Interviewer: What surface of the target does the binder cover?

Designer: An exposed strand, the helices beside it, and tryptophan-bearing loops on a Uma2 family endonuclease from Planctomycetia. All structures and binding changes here are computed, with none confirmed by measurement.

Interviewer: The target sequence is: MIDEALMTAEDYARIKYDLPEGGRWTELFAGRVVSLQPPDEMHGNIVLNLSKAMAATYQSNPQPLGMACFDVSILVRRNPDSLLSPAMSYFSNEMGFAPVDEIYTERKPRLVCEIASTNDRRKNIAERVLAYLGCGIEVVWVVDPFDKCCHVYQVDQRPYQLSEQETLDGGSVVADFRIPVANLFAEPSWWK

The starting 64-residue minibinder is: SKIKKEIKEFLEEQVKKGKMTEEEMIEILKFLGIPTGNQDDKTNPLYFSDSILEYFLKLLKKKS

Predicted complex (target, then binder):
Amino acid sequence: MIDEALMTAEDYARIKYDLPEGGRWTELFAGRVVSLQPPDEMHGNIVLNLSKAMAATYQSNPQPLGMACFDVSILVRRNPDSLLSPAMSYFSNEMGFAPVDEIYTERKPRLVCEIASTNDRRKNIAERVLAYLGCGIEVVWVVDPFDKCCHVYQVDQRPYQLSEQETLDGGSVVADFRIPVANLFAEPSWWK
Amino acid sequence: SKIKKEIKEFLEEQVKKGKMTEEEMIEILKFLGIPTGNQDDKTNPLYFSDSILEYFLKLLKKKS
């Protein structure tokens, strides 16, 4: 009988760089290693536009209240263990700088943003949102490049959708963060 | 890190070839969280994992 022992976060950290492609686009999902397609070009545009909006918050307030991390692996569940790498995660400064020289962090961001860019990122999105909220993350954004919209999830609140004509607002979690949803999908000017 | 240096060197080459302005290079480096010149790391609250940085290097090369 084949024993399908589930992998812990610590086991994953030991073997990640031995995985195909050095585990570059892998996660640990409920104790099992899963591979994701690499990001596509629209995914990259969204990441840059999120970063641009984040950078603007620091120009208006030279003492940043938090740190945005892009594709950092976060421990979101134990027994079985899940390590998810959202496109962006926002950590408050009171929690200190996320340990960026490790394969994953046990610190919980206040907010994460998923980009539903590929089929494998889209198909488990509801389960991923529940895992993020379940471990104490306050806000989850899901940017959908197919429908050109953003979904906002918060604990004990009805989720809502923002159309291209509406504005994604960081509220009290990401101070001064605002970006028109349409601008998330804009191609950066420097490669036109 | 090694990937950050590779991105910076690639962009510097594009500027020297006239394919990109210095201002555009500085903007890309800023939005990828890569220090430029006298920039203090404590004032740059953006972090990108090596995976996403390697992706962006590929994308930048494809677009050049």

Each round edits the best binder so far, the incumbent. Would one expect Tyr47→Ser/Ser49→Arg/Ser51→Arg/Tyr55→Arg to bind less well than the start?

Designer: Yes, far weaker binding is expected. Originally, binder Tyr47 and Ser49 pair backbones with the target strand at Ala68 and Phe70, Ser51 meets target Arg24, and Tyr55 covers target Pro39 and Gly44. The variant has no reliable placement, so blaming lost aromatic packing or arginine crowding is only inference.

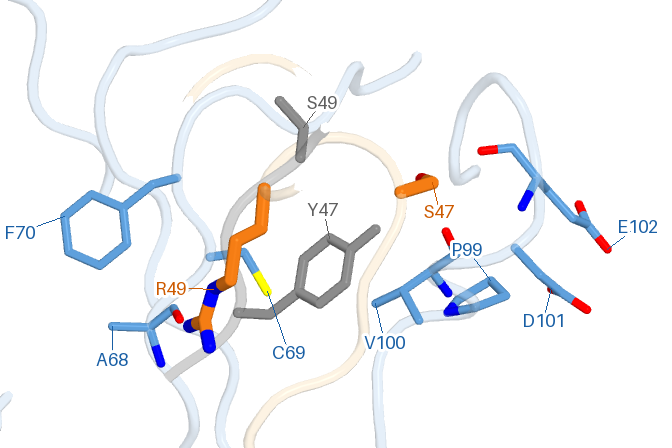
Tyr47→Ser/Ser49→Arg is overlaid on the earlier pose near target Ala68, Phe70 and Val100, with old side chains gray, new ones orange and target residues blue. In every panel, a dashed line is a polar contact in that particular model; a bond that most other predictions lack is treated as absent in the text.

Interviewer: Tell me whether Glu24→Asp/Glu27→Lys/Leu32→Phe/Ser51→Ala leaves predicted binding better or worse.

Designer: Worse, by prediction. Binder Phe32 reaches target Trp190, but the shortened Asp24 lets go of it, and Lys27 finds no lasting partner. Binder Ala51, lacking a hydroxyl, loses the hydrogen bond to target Arg24's backbone and also leaves target Trp25. These losses may outweigh the new aromatic contact.

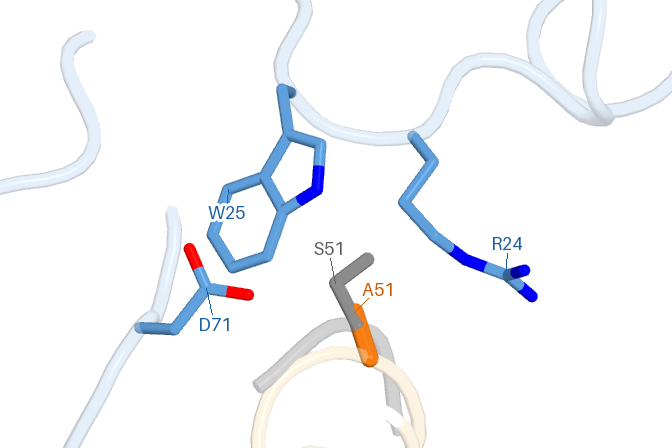
Ser51→Ala is shown with target Arg24, Trp25 and Asp71.

Interviewer: Compared with the incumbent, does Phe31→Thr/Tyr47→Gln improve modelled binding?

Designer: Yes, predicted binding improves, and both edits carry forward. On the binder's second helix, Thr31 trades target Ala55 for target Leu48 and Trp190, while nearby binder Glu27 gains a salt bridge to target Lys52. Binder Gln47 keeps the strand pairing and most of tyrosine's packing, though it loses target Val72 and a hydrogen bond to target Val100. The smaller threonine may let the helix settle, but neither edit is tested alone.

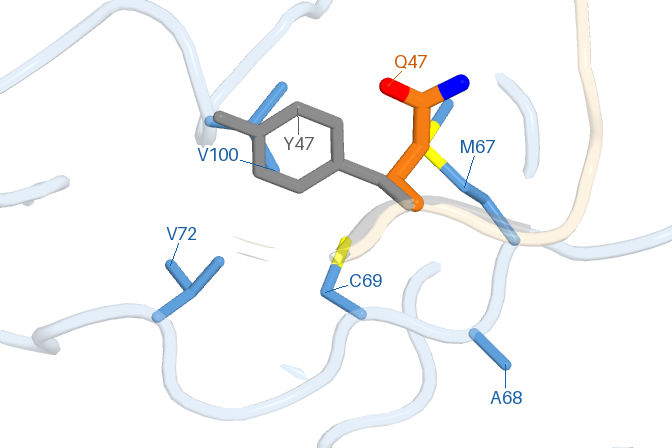
Tyr47→Gln is shown with target Met67, Cys69, Val72 and Val100.

Interviewer: Is Glu27→Phe/Ser51→Leu predicted to make it a weaker binder?

Designer: Yes, much weaker in the model. Binder Phe27 touches target Trp191 but cannot form the salt bridge, and binder Thr31 loses its hold on the target helix. Binder Leu51 still lies against target Arg24 and Trp25, without serine's hydrogen bond. Hydrophobic bulk seems a poor substitute for these polar links.

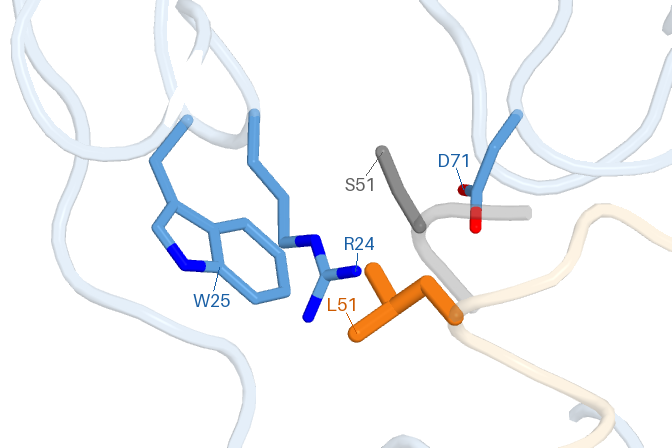
Ser51→Leu is shown with target Arg24, Trp25 and Asp71.

Interviewer: Describe how Leu46→Met/Ser49→Phe is expected to bind relative to the incumbent.

Designer: It is predicted to bind far more weakly. On the binder strand, Met46 leaves target Tyr58 and reaches target Ser51, Met54 and Phe70. Binder Phe49 adds packing but sacrifices serine's side-chain hydrogen bonds to the target backbone, and binder Ser51 loses its bond to target Arg24. The added bulk may disturb the fit just beyond the strand.

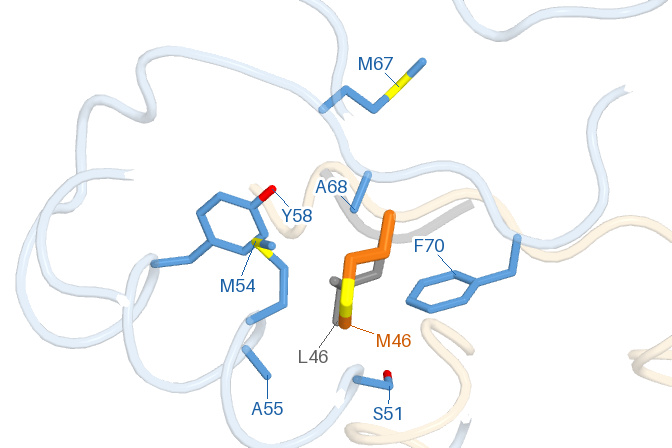
Leu46→Met is shown with target Ser51, Met54, Tyr58 and Phe70.

Interviewer: Is weaker binding predicted for Glu27→Phe/Gln47→Thr?

Designer: Yes, far weaker binding is predicted, and no dependable pose emerges. Binder Phe27 again removes the charge facing target Lys52. Binder Thr47 may be too short to cover target Met67, Cys69 and Val100 as glutamine does.

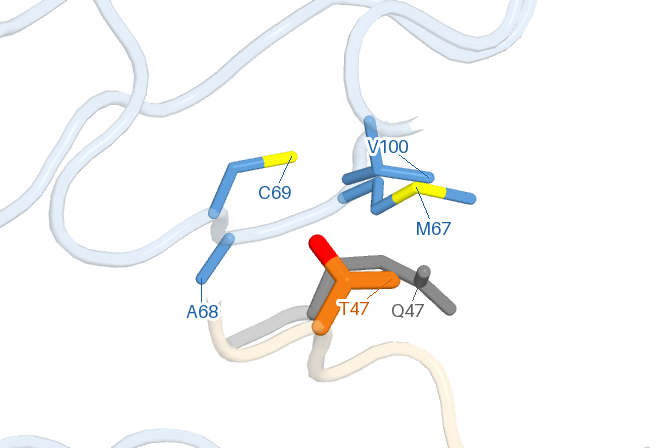
Gln47→Thr is shown with target Met67, Ala68, Cys69 and Val100.

Interviewer: Is computed binding better or worse with Gln47→Glu/Leu59→Tyr?

Designer: Neither; predicted binding is about equal, so the incumbent stays. Binder Glu47 preserves the strand pairing but loses target Cys69. On the binder's third helix, Tyr59 exchanges target Glu41 and Trp191 for target Gly44 and Leu48, and hydrogen-bonds to target Asn45. Gains and losses may cancel.

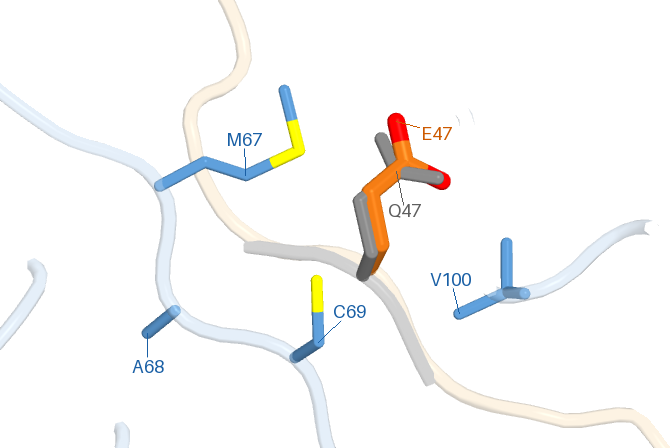
Gln47→Glu is shown with target Met67, Ala68, Cys69 and Val100.

Interviewer: Against the incumbent, does Thr31→Leu/Leu46→Met/Ser49→Phe/Ser51→Gln improve predicted binding?

Designer: No, computed binding declines sharply. Binder Leu31 loses target Leu48 and Trp190, Met46 again leaves target Tyr58, and Phe49 now loses even its backbone pairing with target Phe70. Binder Gln51 bonds to target Asp71 but gives up target Trp25 and the bond to target Arg24. The damage appears spread across the interface.

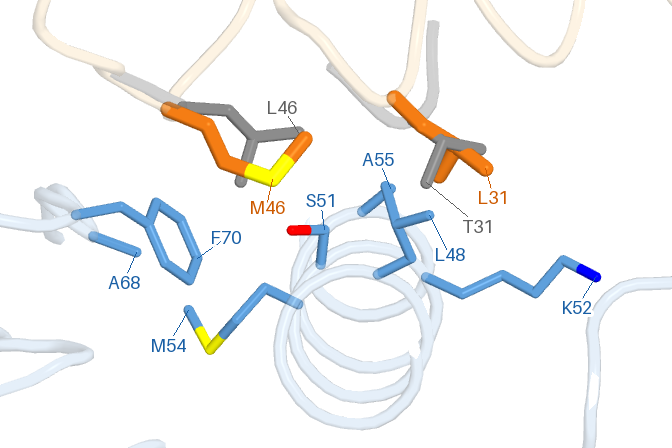
Thr31→Leu/Leu46→Met is shown with target Leu48, Ser51, Lys52 and Phe70.

Interviewer: Is Glu27→Gln/Thr31→Val/Pro45→Gly/Phe56→Val expected to weaken the binder?

Designer: Yes, it is predicted to be weaker. Neutral binder Gln27 loses the salt bridge, and Val31 loses target Leu48 and Trp190. In the binder loop, Gly45 keeps its backbone bonds but has no ring to rest on target Tyr58 and Pro64. Binder Val56 reaches only target Leu48, where phenylalanine also covers target Gly44 and Val47. Thinner packing plausibly contributes.

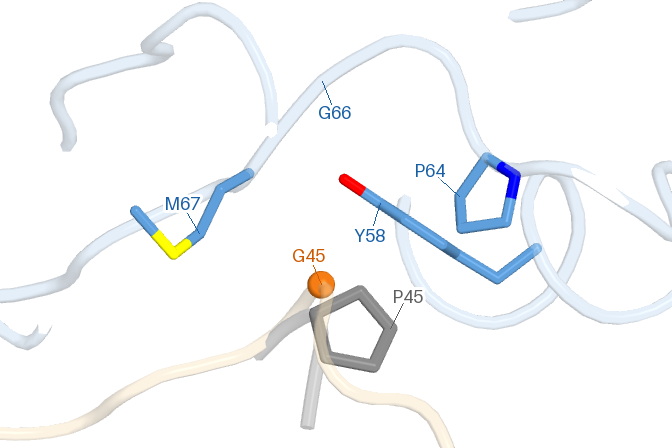
Pro45→Gly is shown with target Tyr58 and Pro64.

Interviewer: How is Leu46→Ala/Phe48→Ile predicted to bind compared with the incumbent?

Designer: Far more weakly, the model suggests. Binder Ala46 leaves target Ala55 and Tyr58 for target Phe70, while Ile48 keeps that ring and adds target Val47. The whole binder shifts, breaking the salt bridge to target Lys52. Shrinking both strand residues together may remove support that sets its position.

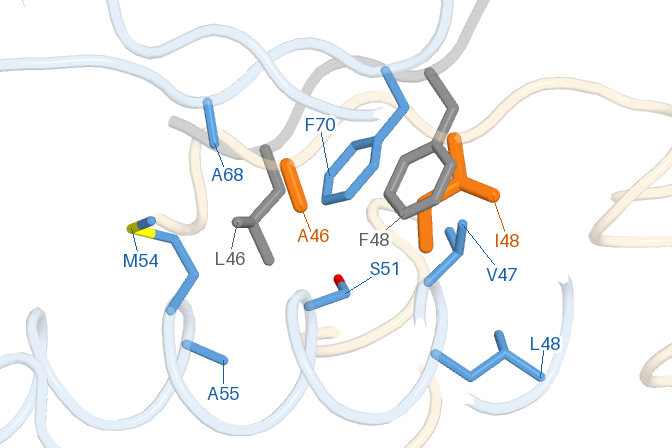
Leu46→Ala/Phe48→Ile is shown with target Val47, Ala55 and Phe70.

Interviewer: Would one expect Leu46→Phe/Phe48→Met/Tyr55→Glu/Lys63→Thr to bind less well?

Designer: Yes, much weaker binding is expected. Without a trustworthy pose, contacts cannot explain it. The edits reshape the binder strand, remove the ring over target Pro39 and Gly44, and take away the lysine that pairs with target Glu41 and Glu187; any could matter.

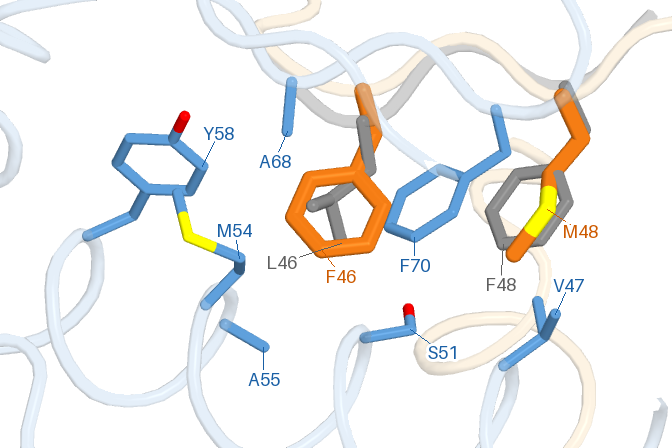
Leu46→Phe/Phe48→Met is shown with target Ala55, Tyr58 and Phe70.

Interviewer: Tell me whether Gln47→Leu/Ser49→Arg/Ile52→Lys/Leu60→Ile is predicted to bind better or worse.

Designer: Worse, as modelled. Binder Leu47 keeps the strand pairing but loses target Met67, and Ile60 retains target Trp191. Binder Arg49 reaches target Glu102 but stops pairing with target Phe70. Binder Lys52 forms a salt bridge with target Asp71 while abandoning target Trp25 and Phe70, rings that probably prefer a less polar neighbor.

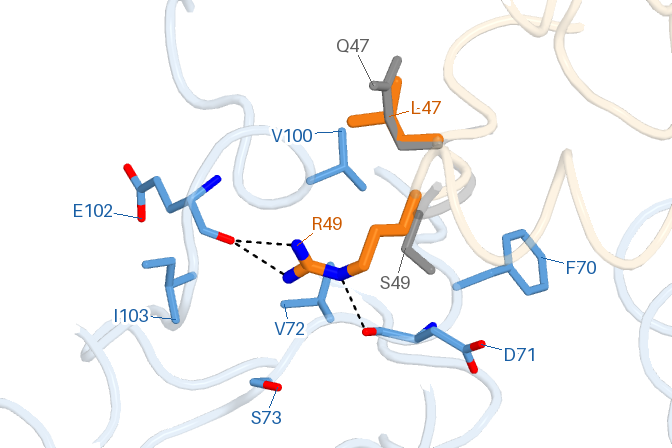
Gln47→Leu/Ser49→Arg is shown with target Phe70, Asp71, Val100 and Glu102.

Interviewer: Compared with the incumbent, does Ile28→Leu/Leu46→Val/Ser51→Asn/Leu59→Tyr improve computed binding?

Designer: Yes, predicted binding improves, and all four edits carry forward. Binder Leu28 adds target Trp191 to its contact with target Trp190. Binder Val46, a shape that suits strands, moves from target Ala55 and Tyr58 to target Met54 and Phe70. Binder Asn51 keeps serine's contacts and adds hydrogen bonds to target Arg24 and Asp71, as an amide can both donate and accept. Binder Tyr59 again bonds to target Asn45, this time retaining target Trp191. Binder Ser49 loses its side-chain bonds to the target backbone, so those appear dispensable. No single edit can take the credit.

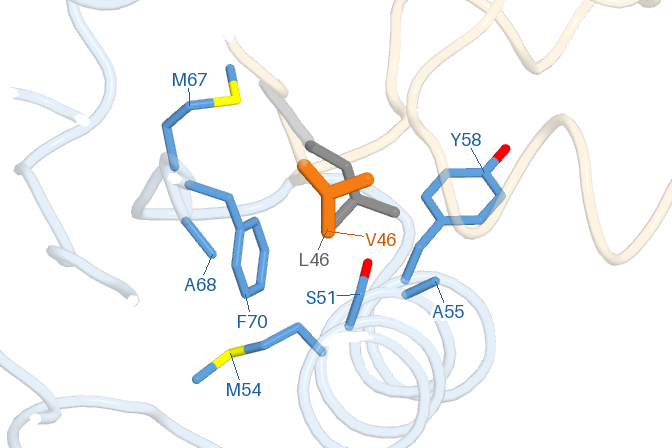
Leu46→Val is shown with target Met54, Ala55, Tyr58 and Phe70.

Interviewer: Is Leu28→Arg/Leu32→Gln/Pro45→Ala/Tyr55→Arg expected to make it a weaker binder?

Designer: Yes, far weaker by prediction, with no credible placement. In the incumbent, these residues cover largely nonpolar patches: Leu28 on target Trp190 and Trp191, Leu32 on target Leu48, Pro45 on target Tyr58, and Tyr55 on target Trp25 and Pro39. Burying charge there is probably costly, though the cause remains unresolved.

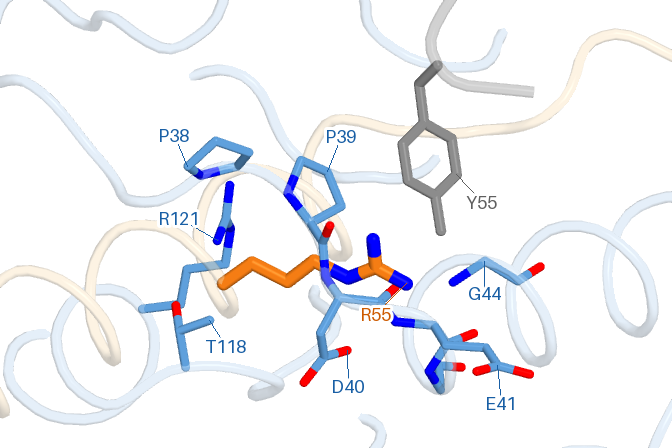
Tyr55→Arg is overlaid on the earlier pose near target Pro39, Asp40 and Gly44.

Interviewer: Describe how Gly18→Glu/Phe48→Leu/Ile52→Tyr/Phe56→Ala is predicted to bind relative to the incumbent.

Designer: It is computed to bind more weakly. Binder Tyr52 keeps isoleucine's partners and adds a hydrogen bond to target His43, while Glu18, in a loop, makes no stable contact. Binder Leu48 loses target Val47 and Ser51, Ala56 only grazes target Leu48, and Glu27 loses its salt bridge. Removing both phenylalanines likely leaves the target helix poorly covered.

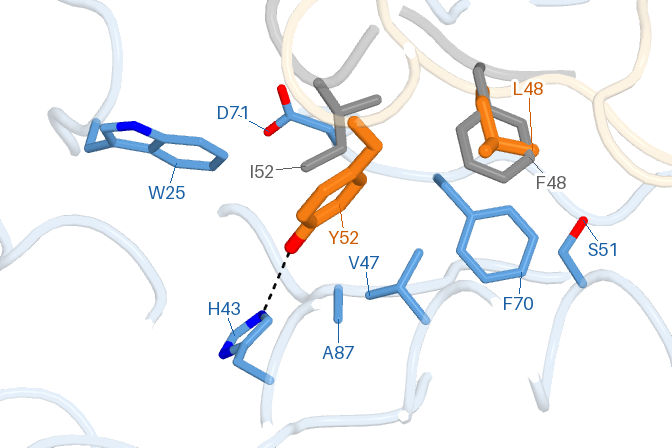
Phe48→Leu/Ile52→Tyr is shown with target Trp25, His43, Val47 and Phe70.

Interviewer: Which design is best overall?

Designer: The one carrying Ile28→Leu/Phe31→Thr/Leu46→Val/Tyr47→Gln/Ser51→Asn/Leu59→Tyr. It is predicted to bind far better than the start, with a confidently modelled interface. Its sequence is: SKIKKEIKEFLEEQVKKGKMTEEEMIELLKTLGIPTGNQDDKTNPVQFSDNILEYFLKYLKKKS

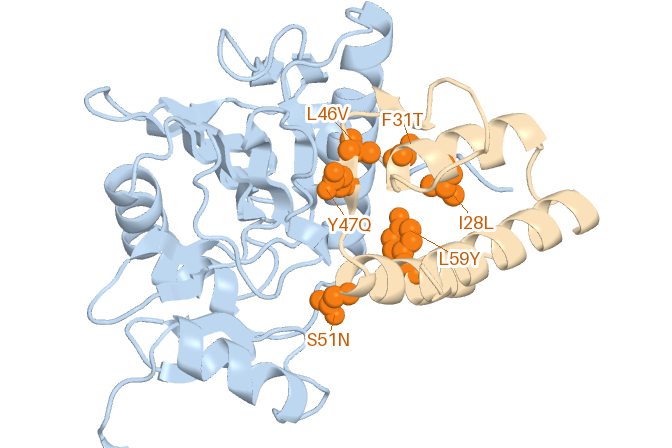
The final complex shows the target in pale blue and the binder in pale orange, with side chains that differ from the start as orange spheres.

Interviewer: What does this target want from a binder?

Designer: The predictions favor backbone pairing from binder positions 45, 47 and 49 to target Ala68 and Phe70. That binder segment does best with proline at 45, compact valine at 46, a long side chain such as glutamine at 47, phenylalanine at 48 and small serine at 49.

Around it, they favor binder Ile52, Tyr55, Phe56 and Tyr59 covering target Trp25 and the target helix around Gly44, with binder Leu28 and Thr31 against target Trp190. Polar links complete the fit: binder Glu27 to target Lys52, Asn51 to target Arg24 and Asp71, and Lys63 to target Glu41 and Glu187.

They disfavor binders with bulk at 49, charge at 55, short side chains at 47 or 56, or no acid at 27. Since the edits come in groups, each of these preferences is an inference.